# Substitutions in a nanobody against a YdhG-like domain-containing protein

A lysine projects from a helix of the target, a YdhG-like domain-containing protein, and hydrogen bonds to the backbone of the starting nanobody's CDR3 loop. All structures and binding effects described here are inferred by computation, not observed in experiments.

Target sequence: MNVEFKTVEAYIASFPIEVQPILLQVRKTILQHAHEATEGIAYGMPAYKLKGKPLVYFGGFQKHIGFYATPTGHSKFEAELASYKQGKGSVQFPLKHPIPYELIGKIVDFRVSETLEKFK

Starting nanobody: EVQLVESGGGVVQPGGSLRLSCAASGFTISSYFMYWYRQAAGIERELIASISPAGKTSYVDSVKGRFTISRDNSENTMYLQMNSLRAEDTGLYYCATYPLDVPTGGLVWGQGTLVTVSS

Structure prediction before any mutation:
Amino acid sequence: MNVEFKTVEAYIASFPIEVQPILLQVRKTILQHAHEATEGIAYGMPAYKLKGKPLVYFGGFQKHIGFYATPTGHSKFEAELASYKQGKGSVQFPLKHPIPYELIGKIVDFRVSETLEKFK
Amino acid sequence: EVQLVESGGGVVQPGGSLRLSCAASGFTISSYFMYWYRQAAGIERELIASISPAGKTSYVDSVKGRFTISRDNSENTMYLQMNSLRAEDTGLYYCATYPLDVPTGGLVWGQGTLVTVSS
């Protein structure tokens, strides 16, 4: 069934109960590190914009969290992300293991700095 | 300050019912995901039920069809109606929330209320 979510809370509520706290913590981490970002839904998942520009995205999947911070965000943290499965501008954090919230926060900090520098 | 206070626990026979309450202060419960957890002696806390800001409920398989989570927004209180109780339901029951505004990460917990199911 194709489901369109209007809010991040509705998106998170659609997940199994044991996954919801994990997704809530990812959301909280992003918002704590990107205070001025706007939250919404894009590509069917939680999306964050700063100064009208895409910042980061995350999504829940059957066995992992997908985190998307653009190619530059992922290349900056290549060493820290080396053990994770990655795609083009994306990384997978398995639900079986602790989610690296501190690393997510550092990546968001970098993306915020990178985005703001473009407006200097 | 965010606070959660559980009540309504007690001793009940197998097959019986109890209704737990979670009184919240310092925030509006309808703005956050609210959870019930339980903890049997010597075991880690187990997530059992949730209610979303929009009112969508979710349950683990072990309590589906027997437990019902609900809330009364005018009283800022969440409830857990527990029916068809079994001995394995014995434990401390906690309500919890995930408030976005708390600077420390993780869930905020109440003190727990004890449920004992014994024949």

Numbering is sequential along each chain and follows no antibody scheme. The lysine is target Lys28, and the mostly helical site around it mixes nonpolar residues (Ile17, Pro21, Leu24, Leu31) with glutamines (Gln20, Gln25, Gln32). Each variant makes substitutions in the running best, initially the starting nanobody, and is compared with it.

## S58K

S58K reads as a probable loss in predicted affinity. Binder Ser58, in CDR2, rests against target Ile17. The lysine variant cannot be placed reliably on the target, so its contacts offer no explanation, and it is set aside.

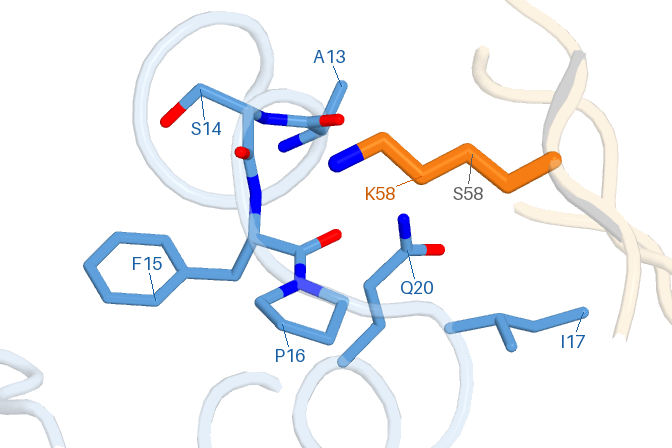
S58K is overlaid on the earlier pose near target Ser14, Phe15 and Ile17, with the old side chain gray, the new one orange and target residues blue. Throughout, dashed lines are the polar contacts of just the one model drawn; the text goes by what most predictions agree on, which may be fewer bonds.

## Y98W+P99Q

Modelled binding is diminished by Y98W+P99Q. In CDR3, Tyr98 lies against target Leu24 and Gln25 and hydrogen bonds to the latter, while the Pro99 backbone bonds to target Lys28. The variant has no dependable pose. A bulkier ring or the loss of proline's rigidity could be responsible, and neither substitution is kept.

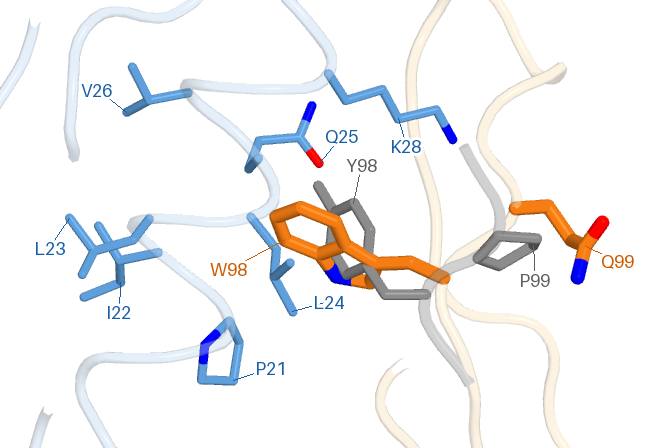
Y98W+P99Q is overlaid on the earlier pose beside target Leu24, Gln25 and Lys28.

## S50P

Judged against the running best, the S50P variant's predicted hold is looser. Binder Ser50, in CDR2, contacts target Ile17 and hydrogen bonds to target Gln20. Proline removes the hydroxyl and may distort the strand, although the new contacts are uncertain. The starting design remains the running best.

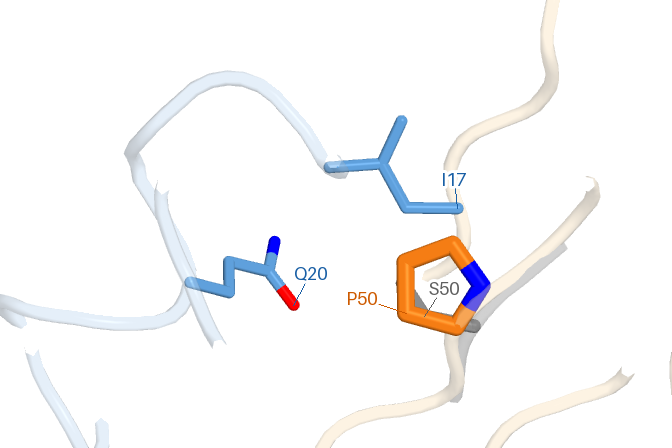
S50P is overlaid on the earlier pose beside target Ile17 and Gln20.

## S58K+G105N

For S58K+G105N, the prediction is a probable gain in affinity. Binder Lys58 trades the serine's contact with target Ile17 for contact with Phe15 and a hydrogen bond to the Ser14 backbone. In CDR3, Gly105 grazes target Gln25 and Lys28, and Asn105 grazes only Gln25. Because S58K alone fares worse, G105N makes the difference here, though its sparse contacts do not show why. Both substitutions are carried forward.

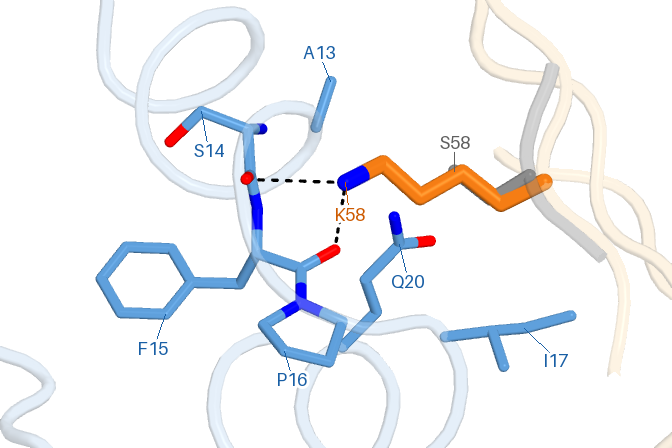
S58K is shown with target Ser14, Phe15 and Ile17.

## F33L+K58V

Computed binding is greatly diminished by F33L+K58V. Binder Phe33, in CDR1, spans target Glu9, Ile12, Ala13, Gln20 and Leu24. Leucine may cover this patch less fully, and valine cannot reproduce the lysine's hydrogen bond to target Ser14. No reliable pose emerges, the effects cannot be separated, and the pair is dropped.

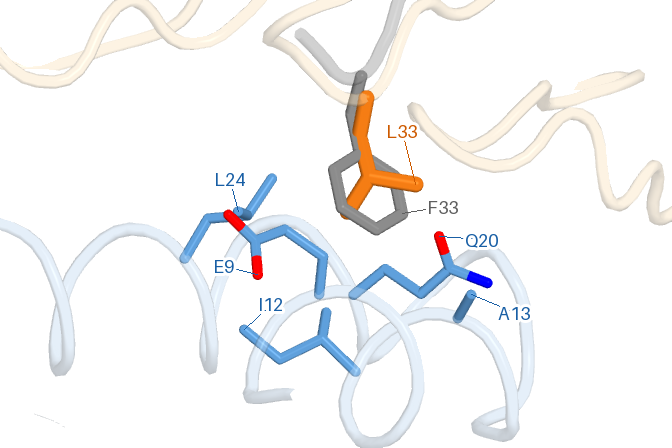
F33L is shown with target Glu9, Ile12, Ala13, Gln20 and Leu24.

## D101R+N105F

Relative to the running best, D101R+N105F has a firmer predicted hold. In CDR3, Asp101 has no steady target contact, and Arg101 only brushes target Leu31. Binder Phe105 settles against target Gln25 and Tyr101, where asparagine merely skims Gln25. Binder Tyr98 also gains a hydrogen bond to the target Pro21 backbone. The added aromatic packing is a plausible cause, but neither substitution is tested alone. Both join the running best.

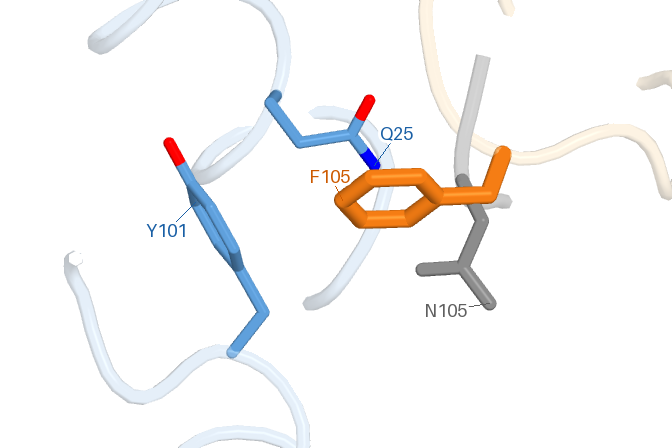
N105F is shown with target Gln25 and Tyr101.

## Y98T

Y98T probably brings a large loss in predicted affinity. Binder Tyr98 now covers target Pro21, Leu24 and Gln25, besides bonding to the Pro21 backbone. The variant's placement is unresolved, but short, branched threonine probably supplies too little nonpolar surface to this helix face. It is not adopted.

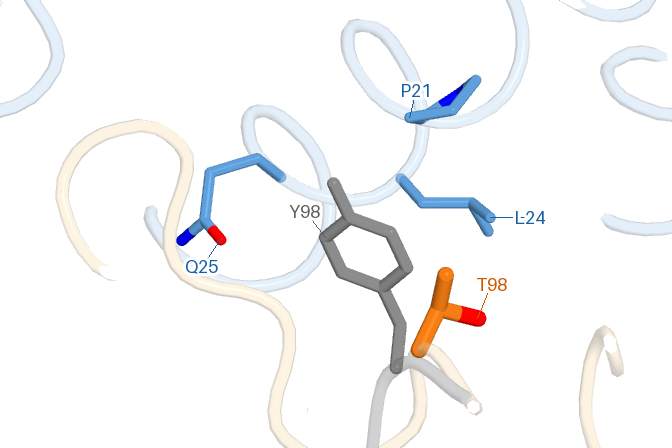
Y98T is overlaid on the earlier pose beside target Pro21, Leu24 and Gln25.

## S50N+L100Y

With S50N+L100Y, modelled binding is sharply diminished. Binder Ser50 sits against target Ile17, and CDR3 Leu100 lies along target Arg27, Lys28 and Leu31. Both replacements are larger and may crowd these contacts, though no trustworthy pose shows which matters. Neither is retained.

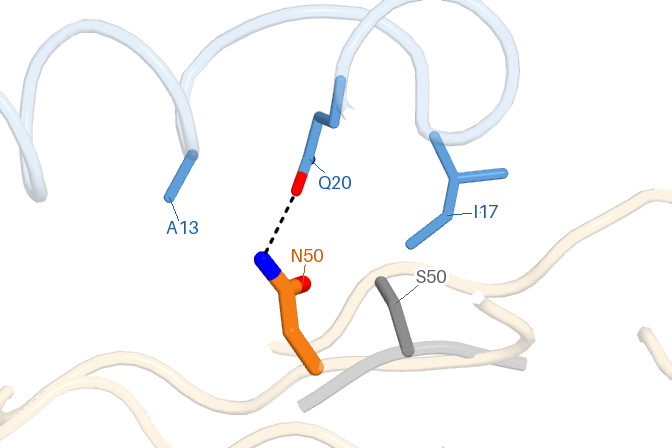
S50N is shown with target Ala13, Ile17 and Gln20.

## F105H+G106L

Against the running best, the expected hold of F105H+G106L is far looser. Binder Phe105 meets target Gln25 and Tyr101, and the backbone of its CDR3 neighbour Gly106 hydrogen bonds to that same glutamine. Histidine makes the ring more polar, while leucine adds bulk where the backbone approaches the target. Either might explain why the variant finds no settled pose, and it is discarded.

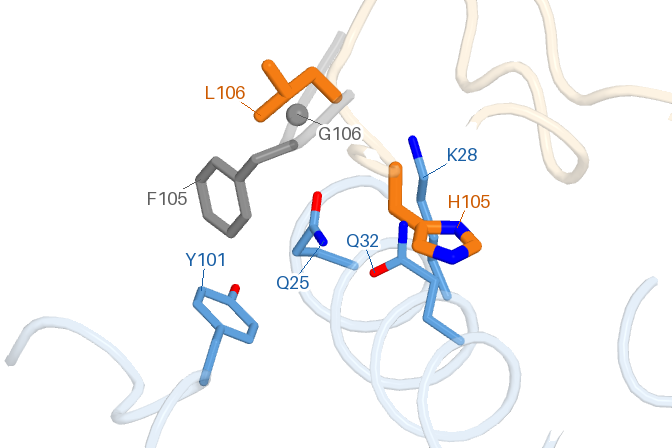
F105H+G106L is overlaid on the earlier pose near target Gln25, Lys28, Gln32 and Tyr101.

## Y98L

Y98L reads as a probable large gain in predicted affinity. Binder Leu98 gives up tyrosine's contact and hydrogen bond with target Pro21, keeps Leu24 and Gln25, and adds Lys28. Binder Tyr35 meanwhile regains contact with target Pro21. Leucine appears to fit target Leu24 and the aliphatic stems of the nearby glutamine and lysine well enough to outweigh a lost hydrogen bond. This variant becomes the running best.

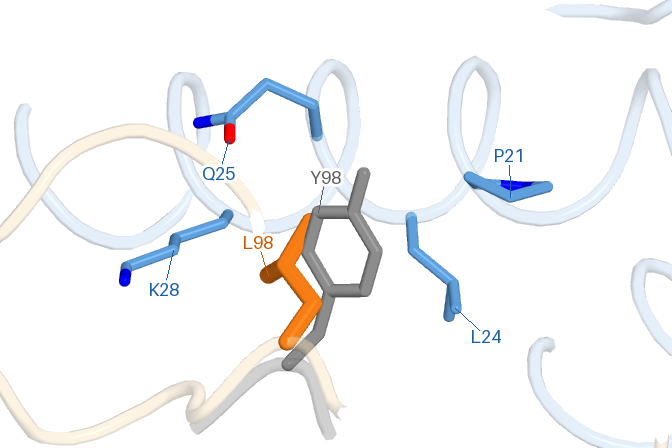
Y98L is shown with target Pro21, Leu24, Gln25 and Lys28.

## G106P

Predicted binding is severely diminished by G106P. Binder Gly106 engages target Gln25 through its backbone. Proline lacks an amide hydrogen and restricts backbone angles, so it may disrupt that arrangement, although the variant's own contacts cannot be established. Glycine stays.

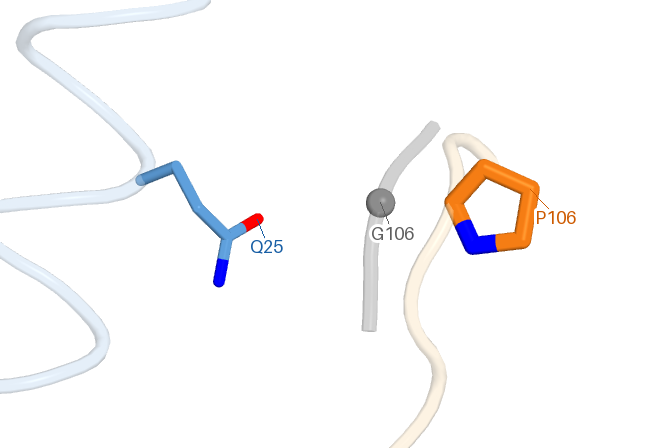
G106P is shown with target Gln25.

## Y35I+F105Y

Compared with the running best, Y35I+F105Y has a much looser modelled hold. Binder Tyr35, in CDR1, hydrogen bonds to target Gln20 and lies against Gln20, Pro21 and Leu24. Isoleucine has neither its reach nor its hydroxyl, while F105Y adds a hydroxyl to the ring facing target Gln25 and Tyr101. Losing the binder tyrosine seems the greater disturbance, but the pose is uncertain and neither change is isolated. Both are dropped.

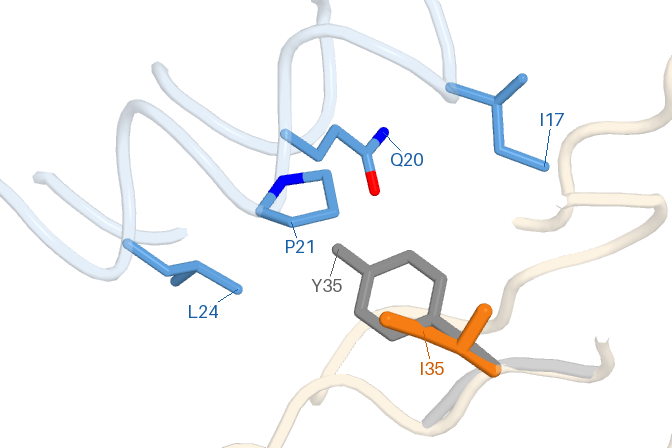
Y35I is overlaid on the earlier pose beside target Ile17, Gln20, Pro21 and Leu24.

## L98Q

For L98Q, the computed result is probably a large loss in affinity. Binder Leu98 nestles against target Leu24, Gln25 and Lys28, whereas the glutamine variant has no clear placement. Since the two side chains are similar in size, the result suggests that this position needs nonpolar character. Leucine is retained.

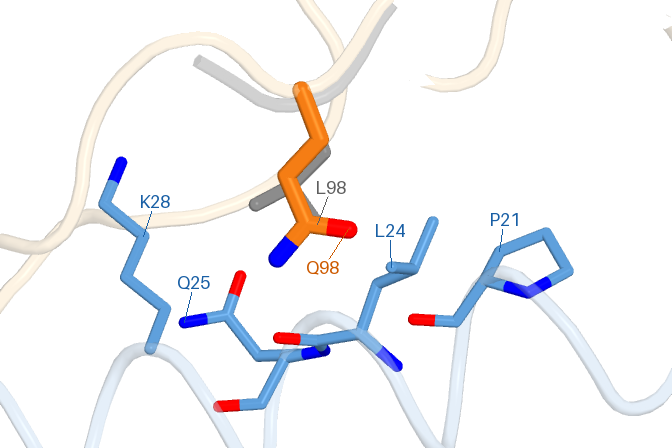
L98Q is overlaid on the earlier pose beside target Leu24, Gln25 and Lys28.

## P99E

Modelled binding is greatly diminished by P99E. The binder Pro99 backbone hydrogen bonds to target Lys28. Glutamate could in principle pair with that lysine, but no credible complex results. Proline may instead serve by shaping the loop so that its backbone faces the lysine, and it is kept.

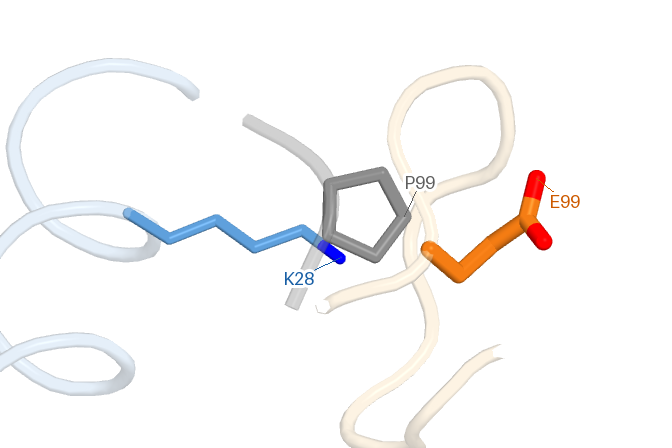
P99E is shown with target Lys28.

## L98I+G106E

Judged against the running best, the predicted hold of L98I+G106E is far looser. Binder Ile98 keeps target Leu24 and Gln25 but exchanges Lys28 for Pro21. Binder Glu106 loses glycine's backbone hydrogen bond to target Gln25 and hardly reaches that residue. Binder Phe105 gains a backbone bond to the same glutamine but no longer packs against it. This rearrangement may account for the loss, though neither substitution can be singled out. The variant is set aside.

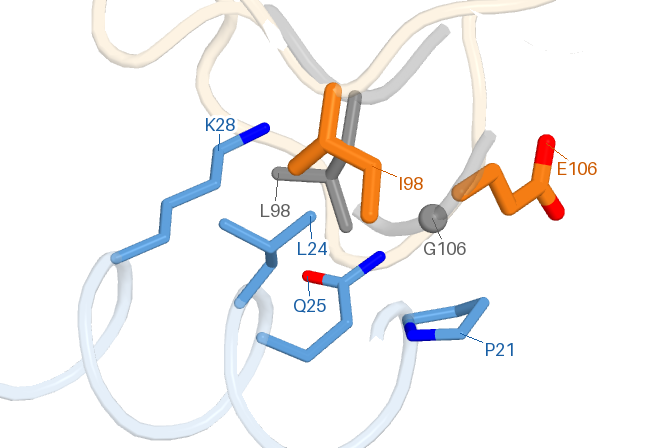
L98I+G106E is shown with target Pro21, Leu24, Gln25 and Lys28.

## F33G+V102Y

F33G+V102Y probably carries a large loss in predicted affinity. Glycine removes the binder ring covering target Glu9, Ile12, Ala13, Gln20 and Leu24. Tyrosine adds bulk at CDR3 Val102, whose backbone bonds to target Lys28 and Gln32. Either change could unsettle the interface, and the variant cannot be positioned with confidence. Neither is carried forward.

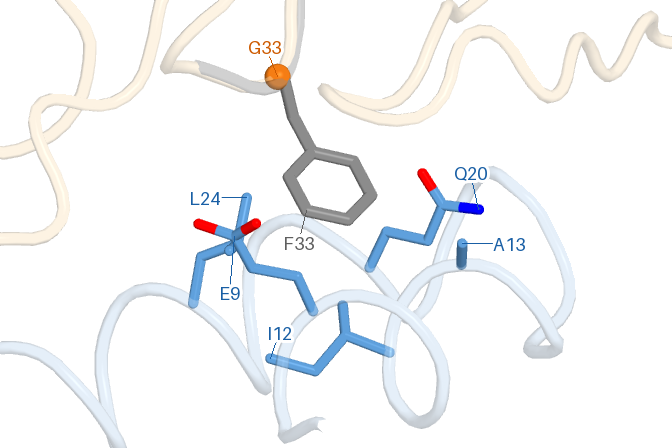
F33G is overlaid on the earlier pose near target Glu9, Ile12, Ala13, Gln20 and Leu24.

## K58S

Computed binding is essentially unaffected by K58S. Restoring binder Ser58 keeps the contact with target Ile17 but loses those with Ser14 and Phe15, including the hydrogen bond. In possible compensation, binder Ser50 bonds to target Gln20 and binder Lys56 to the target Ala13 backbone. Lysine thus appears dispensable at position 58 in this background, though the running best retains it.

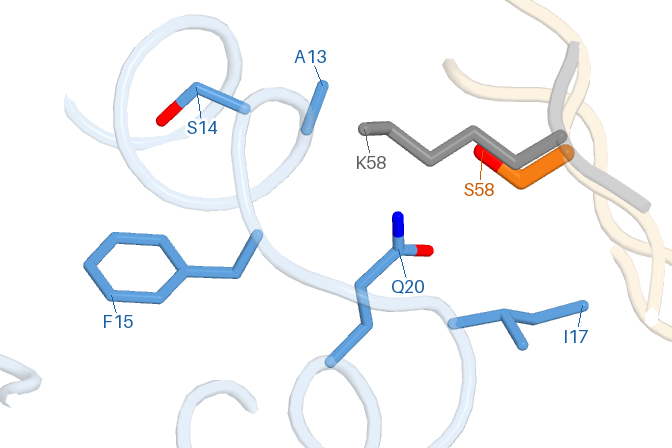
K58S is shown with target Ala13, Ser14, Phe15, Ile17 and Gln20.

## K56E+K58L

Beside the running best, K56E+K58L has a much looser expected hold. In CDR2, Lys56 rests on target Ala13, which Glu56 only grazes. Binder Leu58 keeps target Ile17 but loses Ser14 and Phe15. Serine at position 58 loses those same contacts without evident cost, so the charge reversal at 56 is suspect, although a poor leucine fit cannot be excluded. The pair is not kept.

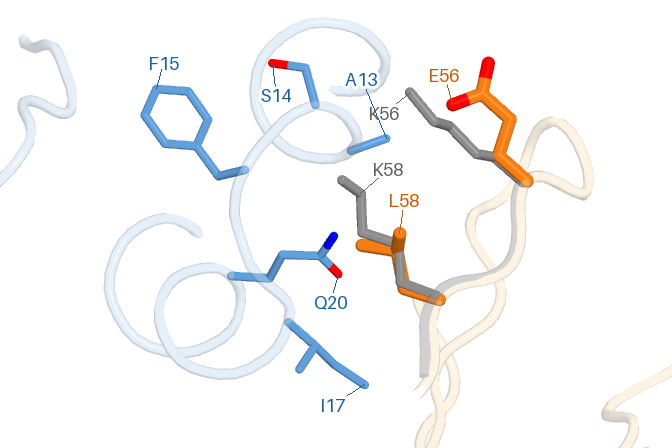
K56E+K58L is shown with target Ala13, Ser14, Phe15 and Ile17.

## S52F+G106T

S52F+G106T reads as a probable large loss in predicted affinity. Binder Ser52, in CDR2, lightly touches target Ala13, and a phenyl ring may not fit there. Threonine adds a branched side chain where the binder Gly106 backbone bonds to target Gln25. With two changes and no well-defined pose, the cause remains open, and the running best is unchanged.

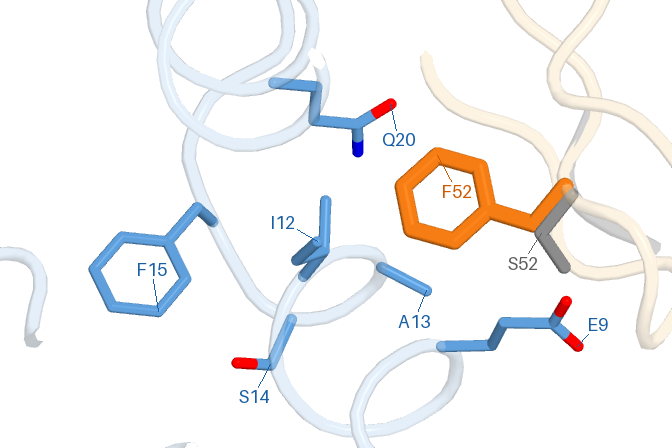
S52F is overlaid on the earlier pose near target Glu9, Ile12, Ala13 and Ser14.

## The final design: S58K+Y98L+D101R+G105F

The overall best is the variant produced by Y98L, which inherits Lys58, Arg101 and Phe105. It is predicted to bind far better than the starting nanobody, and its interface is modelled with confidence.

Final sequence: EVQLVESGGGVVQPGGSLRLSCAASGFTISSYFMYWYRQAAGIERELIASISPAGKTKYVDSVKGRFTISRDNSENTMYLQMNSLRAEDTGLYYCATLPLRVPTFGLVWGQGTLVTVSS

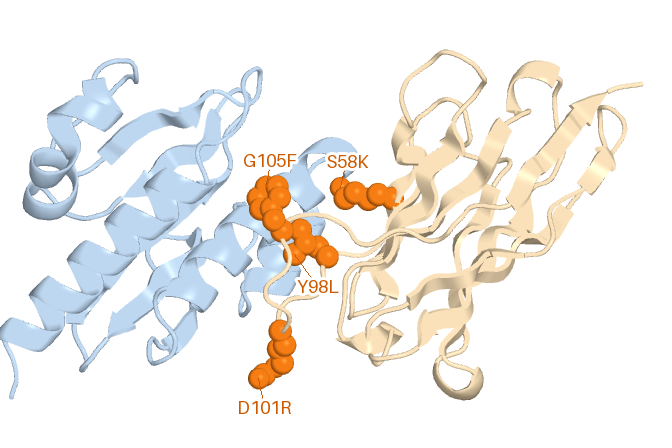
The final complex shows the target in pale blue and the binder in pale orange, with side chains that differ from the start as orange spheres.

## What the target wants from a binder

The predictions favor nonpolar packing along the target helix that bears Leu24, Gln25 and Lys28. The clearest evidence is at binder position 98, where leucine far surpasses tyrosine, and threonine and glutamine fare poorly. They also favor a CDR3 that offers its backbone to target Gln25, Lys28 and Gln32, through binder Pro99, Val102, Thr104 and Gly106. Every variant that replaces the proline or the glycine fares worse.

Evidence elsewhere comes mostly from paired substitutions and is less specific. The favored design uses aromatic rings for broad contact: binder Phe33 over target Ile12 and Leu24, binder Tyr35 bonded to target Gln20, and binder Phe105 against target Gln25 and Tyr101. Binder Leu100 adds aliphatic contact with target Leu31. In CDR2, the predictions favor small serines at 50 and 52 and lysine at 56, while 58 accepts lysine or serine in the final background.

On the binder, they argue against short or polar replacements for Leu98, proline at 50 or 106, and glutamate at 99. More tentatively, they disfavor removing the rings at 33 and 35, reversing the charge at 56, or adding any side chain at 106.